Reshaping a Nanobody Interface on a Helical Transcriptional Regulator

The target is an XRE family transcriptional regulator from Sphingomonas, and the sequence shown may be one domain of it. The site poses a mixed chemical problem. Greasy side chains (L9, I11, M15, I23, V71, L75) lie among charged ones (D14, K18, E26, D72, R74), so a binder must bury the first group while offering suitable partners to the second. The binder is a nanobody, which meets its target mainly through three variable loops, CDR1, CDR2 and CDR3, carried on a framework. Residues are numbered sequentially along each chain.

All structures and binding outcomes here are computed, not measured.

Target sequence: MTAPPRARLVITADMARKNLGAIAAERGITLTSLSALLGRSAAYMQQYVQRGSPKWLDPDDRLLLAKHLQVDERLLGARDPWTPGEG

Starting nanobody, the first working design: QVQLQESGGGLVQAGGSLRLSCAASGRLSRFLGVGWYRQAPGKERELVATIFFDGDTDYADSVRGRFTIARDNAKNTVYLQMNSLNPEDTAVYYCNALRLGRSGIGYDDYWGQGTQVTVSS

Predicted structure:
């Protein structure tokens, strides 16, 4: 039996933005609608996902997205993450 | 359950090339991303290259310009082409795939068993 060596998975800034893009695409959710959710310009989420501008989302925005999408905030780069199923 | 299997490692002289393969038992197109990591003796595992769901790639500075990651969805395989190898590239190379956890809760990551790359001076 071979066991993979355990390593801490590190979510980089580029991984975080690409993860968000992948989740939205998989679920058929437009980046424009996520911009609207955050109360930001229509292009905001596209610029984040595609260009990395900003490098990291504001923590409040990241949390709202994680809750809306019901995904682990760690996938979006959180160091002290919210996860689905927590009060 | 997804299994990842690396292959293509071996012994190569400095300046040489190798191509690593990571074959998956599940669809790679359903993953958020696939990365290659390496771990040299006595060192921590480090990220080498990533290919994202949309085909974009990223590389560690130490390999940028020398290594290329690519995905073949038809073969369910991710490759790492390694050129201009030097002894500091000697390590066990692992592939890792990241996906959403079941029903979107949490996340799962899968690791292969590793393949040894040894670059002689």
């Amino acid at each position: 039996m071979t066991a993979p060596p355990r390593a801490r998975l590190v979510i980089t800034a580029d991984m975080a933005r690409k993860n968000l893009g992948a989740i939205a695409a998989e679920r058929g959710i437009t980046l424009t609608s996520l911009s609207a959710l955050l109360g930001r310009s229509a292009a905001y989420m596209q610029q984040y996902v595609q260009r990395g501008s900003p490098k990291w989302l504001d923590p409040d925005d990241r949390l709202l997205l994680a809750k809306h999408l019901q995904v682990d905030e760690r996938l979006l780069g959180a160091r002290d993450p919210w996860t689905p199923g927590e009060g | 359950q997804v299994q990842l299997q690396e292959s293509g490692g071996g012994l190569v002289q400095a300046g040489g090339s190798l191509r690593l393969s990571c074959a998956a038992s599940g669809r790679l197109s359903r993953f958020l991303g696939v990365g290659w990591y390496r771990q040299a003796p006595g060192k921590e595992r480090e990220l080498v290259a990533t290919i994202f769901f949309d085909g974009d790639t990223d590389y560690a500075d130490s390999v940028r310009g020398r290594f290329t990651i690519a995905r073949d969805n038809a073969k369910n395989t991710v490759y790492l082409q390694m050129n201009s190898l030097n002894p500091e590239d000697t390590a066990v190379y692992y592939c890792n795939a990241l996906r959403l956890g079941r029903s979107g809760i949490g996340y799962d990551d899968y690791w292969g068993q590793g393949t040894q790359v040894t670059v002689s001076s």

1. The first variant is F53I/Y107W. In the starting design, F53 in CDR2 packs against the target's A22, and Y107 in CDR3 covers D72, R74 and L75. Modeling suggests that, upon F53I/Y107W, the binder loses much of its affinity for the target. No well-defined placement emerges for either new side chain. Isoleucine gives up an aromatic ring and tryptophan enlarges one, but the contacts do not show which change matters. The starting design remains the working design.

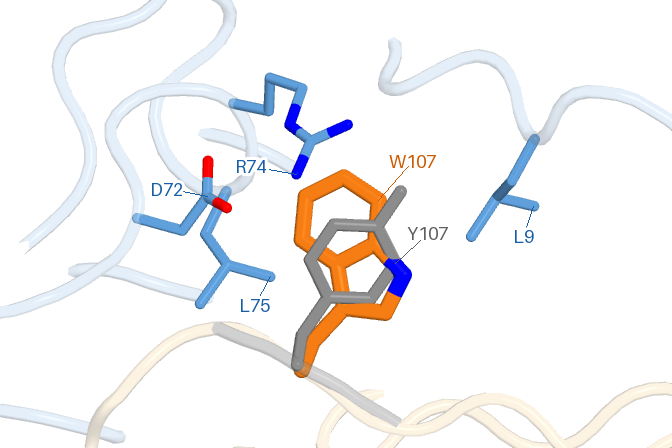
Close-up of Y107W, with the old side chain gray, the new one orange, and target residues L9, D72, R74 and L75 blue. Dashes in these pictures mark polar contacts in a single prediction; the text counts only contacts that most of the models share.

2. The next variant is G104D. G104, in CDR3, has only glancing contact with the target's R27, Q70 and V71. Predicted binding strength for the G104D variant is far lower than for the working design, which stays unchanged. The model gives no dependable position for D104. Aspartate brings both bulk and negative charge to a spot that had neither, and either could plausibly be the difficulty.

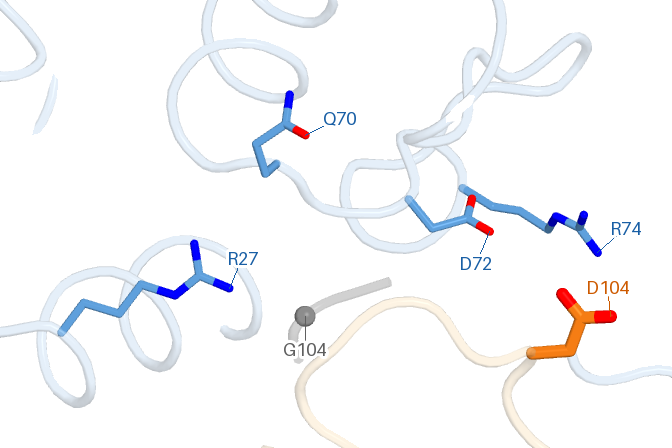
Close-up of G104D, laid onto the working design's pose, with target residues R27, Q70, D72 and R74.

3. Change: L32H/F52W. L32 in CDR1 packs on the target's N19 and L75, while F52 in CDR2 lies over D14, M15 and K18. Predicted effect on the binder's hold on the target: much looser. Neither H32 nor W52 settles into a reliable arrangement. Histidine is more polar than leucine and tryptophan is bulkier than phenylalanine, so both are suspects, and this pair cannot separate them. Both replacements are dropped.

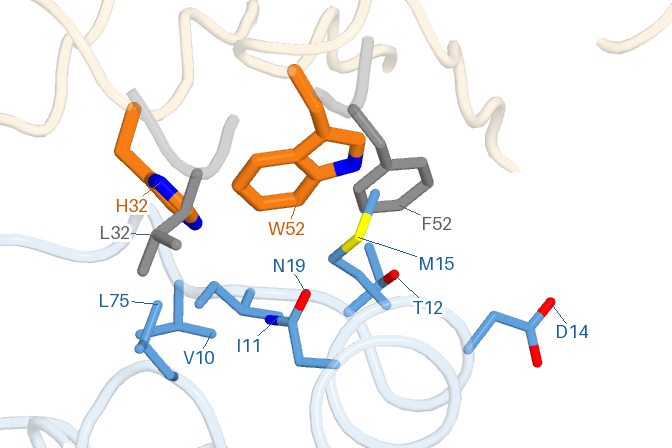
Close-up of F52W and L32H, with target residues V10, I11, T12, D14, M15, N19 and L75.

4. In L32K/D109G, L32 again starts from its contacts with N19 and L75, and D109, in CDR3, packs against the target's L9. The L32K/D109G variant binds the target much worse, according to the prediction. The model cannot place K32 or G109 with confidence. Lysine puts a charge where leucine met L75, and glycine removes the side chain that touched L9; the cost cannot be divided between them. The working design is unchanged.

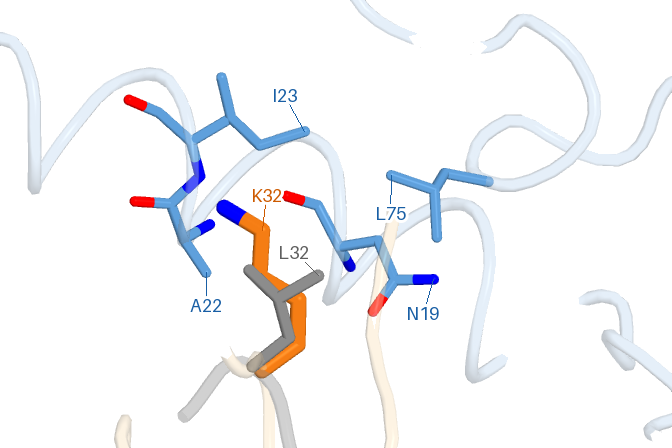
Close-up of L32K, laid onto the working design's pose, with target residues N19, A22, I23 and L75.

5. The variant L32D/G106R changes L32, still packed on N19 and L75, together with G106, a CDR3 glycine that lightly brushes the target's D72 and L75. Computed in silico, it looks like a serious downgrade for the binder. The contacts at both positions become undefined. An acid in place of leucine suits a greasy neighbor poorly, and arginine is far larger than glycine, but their effects remain entangled. Neither replacement is kept.

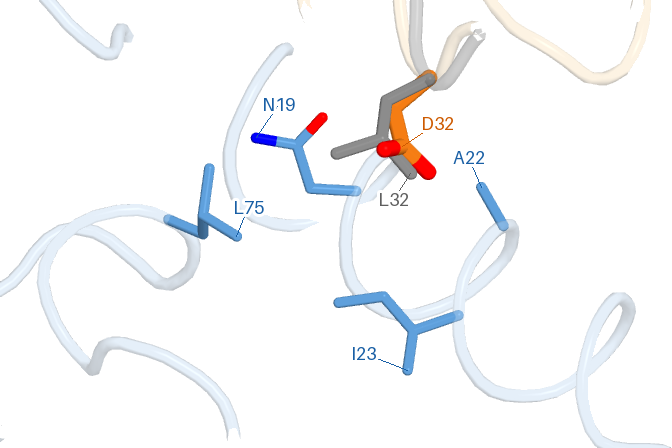
Close-up of L32D, laid onto the working design's pose, with target residues N19, A22, I23 and L75.

6. Here F52W stands alone. F52 packs on D14, M15 and K18 of the target. If you make F52W in this binder, predicted binding to the target goes down sharply. W52 finds no trustworthy seat. With no second replacement to share the blame, the loss belongs to this position, perhaps because the larger ring system does not fit the space phenylalanine fills. F52 stays.

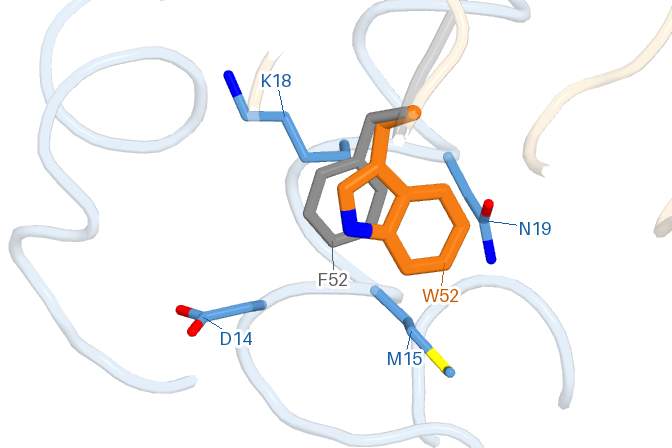
Close-up of F52W, laid onto the working design's pose, with target residues D14, M15, K18 and N19.

7. G106A is also a single replacement, at the CDR3 glycine beside the target's D72 and L75. Modeling suggests that, upon G106A, the binder loses much of its affinity for the target. The predicted interface is no longer well defined. Alanine adds only a methyl group, so this position may have little tolerance for any side chain at all. G106 is retained.

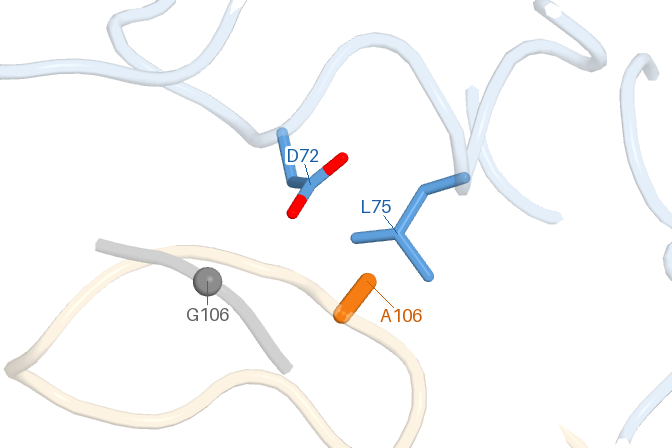
Close-up of G106A, laid onto the working design's pose, with target residues D72 and L75.

8. The variant D54E/L98I alters two loops. D54 in CDR2 packs on the target's K18 and forms a salt bridge with it; L98 in CDR3 packs on L9 and L75. Predicted binding strength is far lower than for the working design. Neither E54 nor I98 has a clear modelled position. Glutamate keeps the charge but is longer, and isoleucine keeps the greasy character but has another shape. The contacts do not say which matters, and both replacements are discarded.

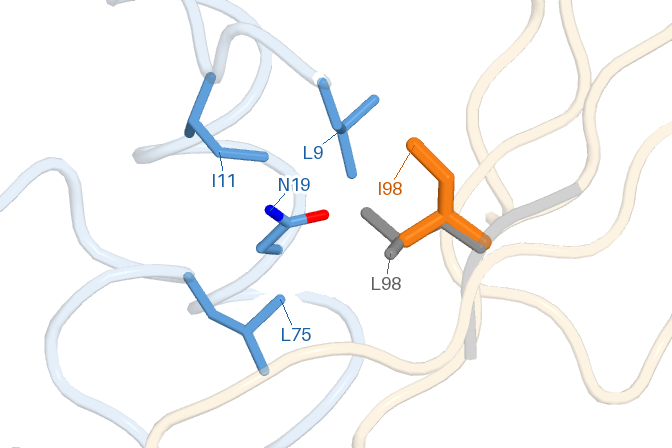
Close-up of L98I, laid onto the working design's pose, with target residues L9, I11, N19 and L75.

9. Change: N96R/I105P. Both residues are in CDR3: N96 barely reaches the target's L9, and I105 packs on P84. Predicted effect on the binder's hold on the target: tighter. The side chain of R96 now hydrogen-bonds to the backbone of V10 and packs on that residue. P105 moves its packing to V71 and makes a backbone-to-backbone hydrogen bond with D72, while L100 loses its contact with V71. Arginine's longer, polar side chain probably helps it reach V10, though the gain belongs to the pair. Both replacements enter the working design.

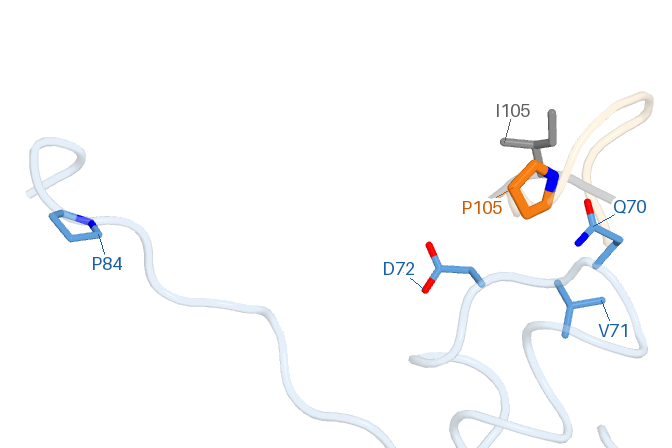
Close-up of I105P, with target residues Q70, V71, D72 and P84.

10. F53Y/D58K is built on that design. F53 packs on the target's A22, and D58, also in CDR2, sits close to D14, an acid near an acid. The F53Y/D58K variant binds the target better, according to the prediction. Y53 now packs on K18 and G21 as well as A22, and K58 forms a salt bridge with D14; L98 gives up its contact with L75. Replacing a like charge with an opposite one is a likely contributor, but the two replacements are not separated. Both are carried forward.

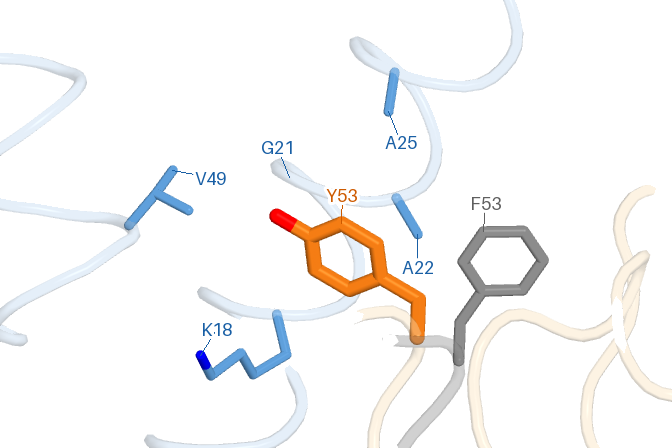
Close-up of F53Y, with target residues K18, G21, A22, A25 and V49.

11. The variant L98W/L100F enlarges two CDR3 side chains. In the working design, L98 packs on the target's L9 and L100 on I23. Computed in silico, it looks like a large downgrade for the binder. The model loses a definite arrangement for both rings. Greasy character is preserved, so crowding is a reasonable suspicion, without showing which ring is at fault. Both leucines stay.

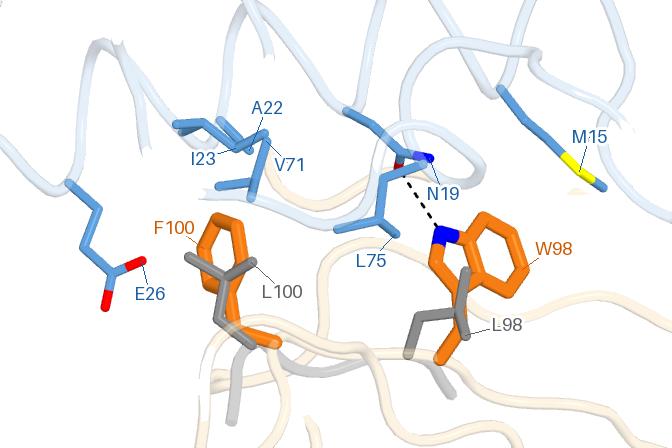
Close-up of L100F and L98W, with target residues M15, N19, A22, I23, E26, V71 and L75.

12. D54A is a single replacement at the CDR2 aspartate that packs on the target's K18 and pairs with its charge. If you make D54A in this binder, predicted binding to the target goes down sharply. A54 has no settled contacts. Alanine cannot form the salt bridge, which probably explains at least part of the loss; neighboring D56, which also pairs with K18 in the working design, does not appear to compensate. D54 is kept.

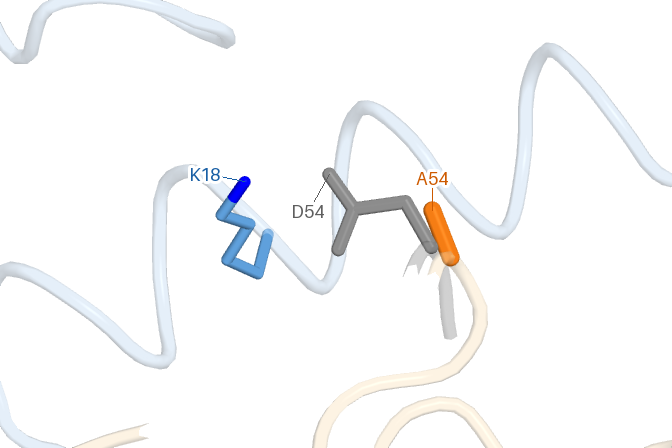
Close-up of D54A, laid onto the working design's pose, with target residue K18.

13. G33F acts alone in CDR1, where G33 has no steady contact with the target. Modeling suggests that, upon G33F, the binder gains affinity for the target. F33 packs on I11, M15 and N19, and L98 regains L75. There are costs: L32 no longer touches L75, D54 keeps its salt bridge but not its packing on K18, and Y107 loses a hydrogen bond to R74. The new greasy ring against I11 and M15 plausibly outweighs them. G33F joins the working design.

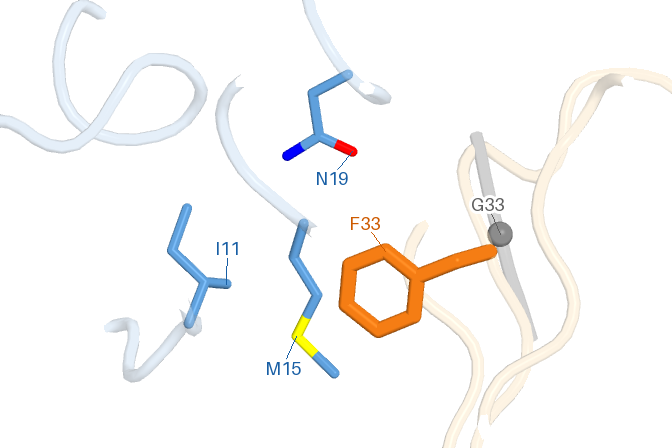
Close-up of G33F, with target residues I11, M15 and N19.

14. The variant K58E/R96N changes two residues carried forward earlier: K58, in its salt bridge with the target's D14, and R96, hydrogen-bonded to the backbone of V10. Predicted binding strength is far lower than for the working design. E58 packs on D14 but sets like charges side by side, and N96 has no steady contact. L32 and D54 regain some packing, yet Y53 loses K18 and G21, and D109 loses L9. Charge repulsion at D14 is a likely part of the loss, though not an isolated one. K58 and R96 remain.

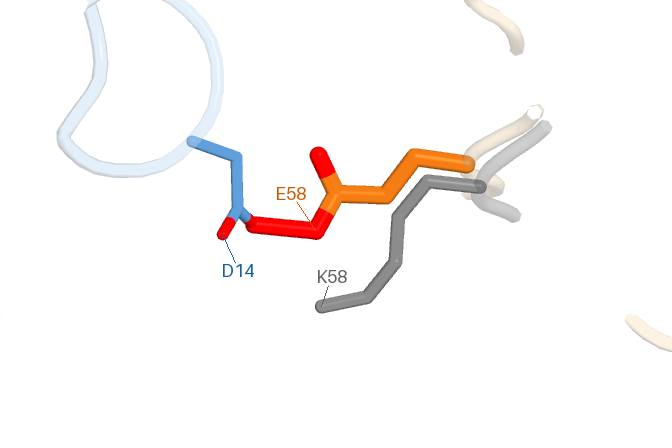
Close-up of K58E, with target residue D14.

15. Change: T50I/F52Y. T50, in CDR2, just grazes the target's M15, while F52 packs on D14, M15 and K18. Predicted effect on the binder's hold on the target: neither tighter nor looser. I50 now packs on M15; Y52 keeps M15 and K18 but not D14, and F33 loses I11. The greasy contact gained may roughly offset those lost. The working design is left as it was.

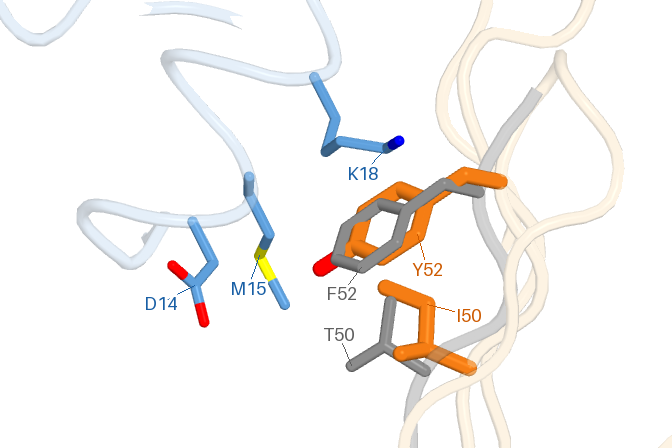
Close-up of F52Y and T50I, with target residues D14, M15 and K18.

16. T50S/F52I revisits the same two positions, T50 beside M15 and F52 over D14, M15 and K18. The T50S/F52I variant binds the target much worse, according to the prediction. Neither new residue has a confident position. Isoleucine is greasy but lacks an aromatic ring, which may matter at 52; the accompanying serine keeps this from being certain. Both replacements are set aside.

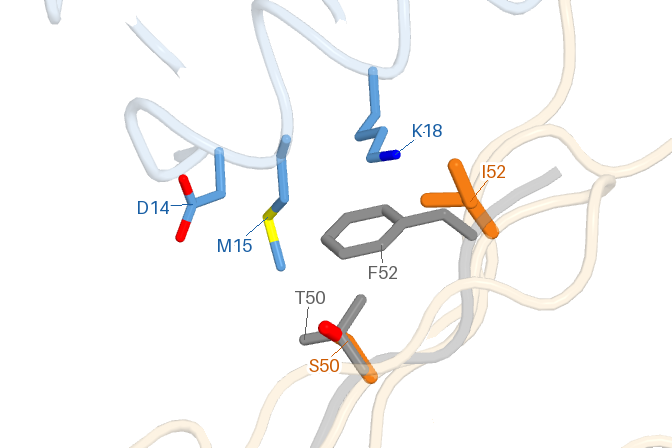
Close-up of F52I and T50S, laid onto the working design's pose, with target residues D14, M15 and K18.

17. In L32I/Y53R, L32 begins with packing on the target's N19, and Y53 with packing on K18, G21 and A22. Computed in silico, the variant looks like a major downgrade for the binder. The whole binder shifts on the target: I32 packs on D60, and R53 forms a salt bridge with the same residue. F33 loses I11, L47 loses M15 and F52 loses D14. The new charge pair apparently does not repay the contacts left behind. L32 and Y53 stay.

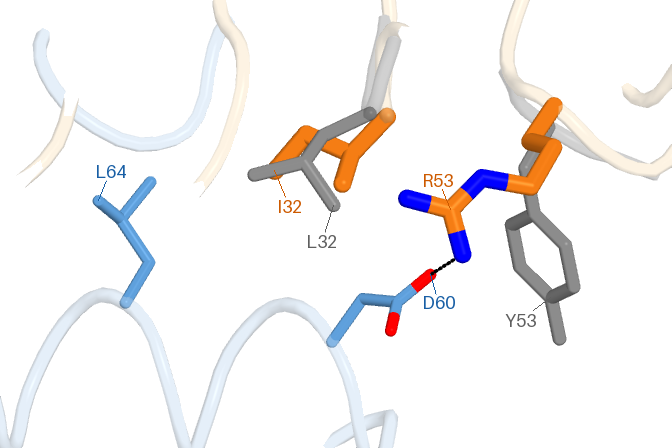
Close-up of Y53R and L32I, with the old binder laid onto the new pose and target residues D60 and L64.

18. Y53Q/Y107K replaces two tyrosines. Y53 packs on the target's K18, G21 and A22, and Y107 on L9, D72 and L75. If you make Y53Q/Y107K in this binder, predicted binding to the target goes down sharply. The model offers no firm placement for Q53 or K107. Both positions lose an aromatic ring, a plausible shared cause, but their contributions cannot be split. The tyrosines are retained.

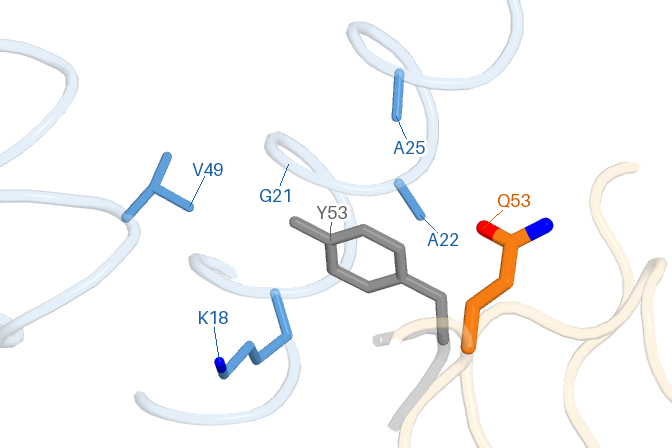
Close-up of Y53Q, laid onto the working design's pose, with target residues K18, G21, A22, A25 and V49.

19. L100M/Y107S changes L100, packed on the target's I23, and Y107, packed on L9, D72 and L75. Modeling suggests that, upon L100M/Y107S, the binder loses much of its affinity for the target. Neither M100 nor S107 is placed reliably. Methionine remains greasy, whereas serine is small and has no ring to cover L9 and L75; the latter change may weigh more, but the pair leaves this open. Neither replacement is adopted.

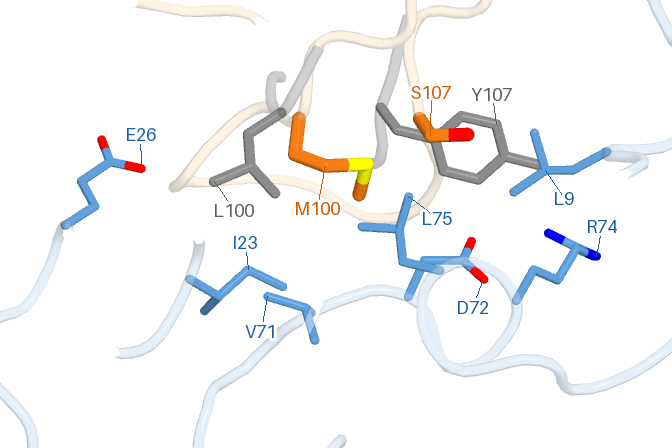
Close-up of L100M and Y107S, laid onto the working design's pose, with target residues L9, I23, E26, V71, D72, R74 and L75.

The overall best is the G33F variant from paragraph 13, which also carries N96R, I105P, F53Y and D58K. Its predicted binding is far better than that of the starting design.

Final nanobody: QVQLQESGGGLVQAGGSLRLSCAASGRLSRFLFVGWYRQAPGKERELVATIFYDGDTKYADSVRGRFTIARDNAKNTVYLQMNSLNPEDTAVYYCRALRLGRSGPGYDDYWGQGTQVTVSS

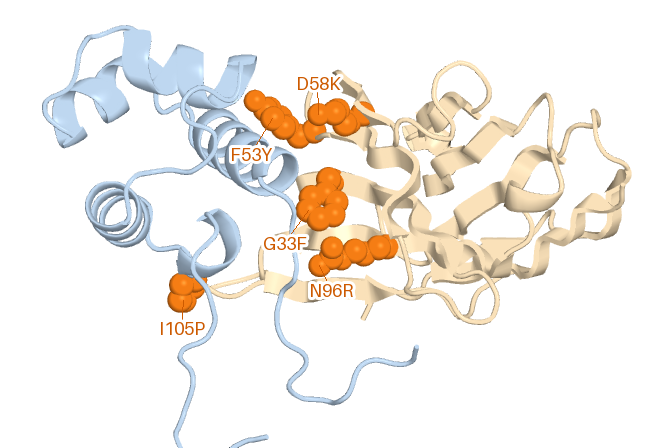
The whole final complex, with the target pale blue, the binder pale orange, and side chains that differ from the start shown as orange spheres.

What this target wants from a binder

The predictions favor a greasy center bordered by matched charges. In CDR1, F33 fills space against I11, M15 and N19, the clearest single gain. L32 is best left as leucine: histidine, lysine, aspartate and isoleucine all accompany large losses, though always alongside another replacement.

In CDR2, position 52 favors phenylalanine. Tryptophan fails alone, tyrosine is tolerated alongside T50I, and isoleucine fares badly alongside T50S. Tyrosine suits position 53 in the best design, over K18, G21 and A22. An acid at 54 answers K18, and aspartate is the only one supported there. A positive residue at 58 suits D14; an acid there is best avoided.

In CDR3, R96 and P105 arrive together and share their credit. L98, L100 and Y107 cover the greasy patch, and every replacement tried at them accompanies a large loss, always in a pair. The predictions also favor leaving G104 and G106 as glycines, since even alanine at 106 is costly. The broader lesson is to fill a real gap, match charge with opposite charge, and avoid adding bulk where the fit is already close.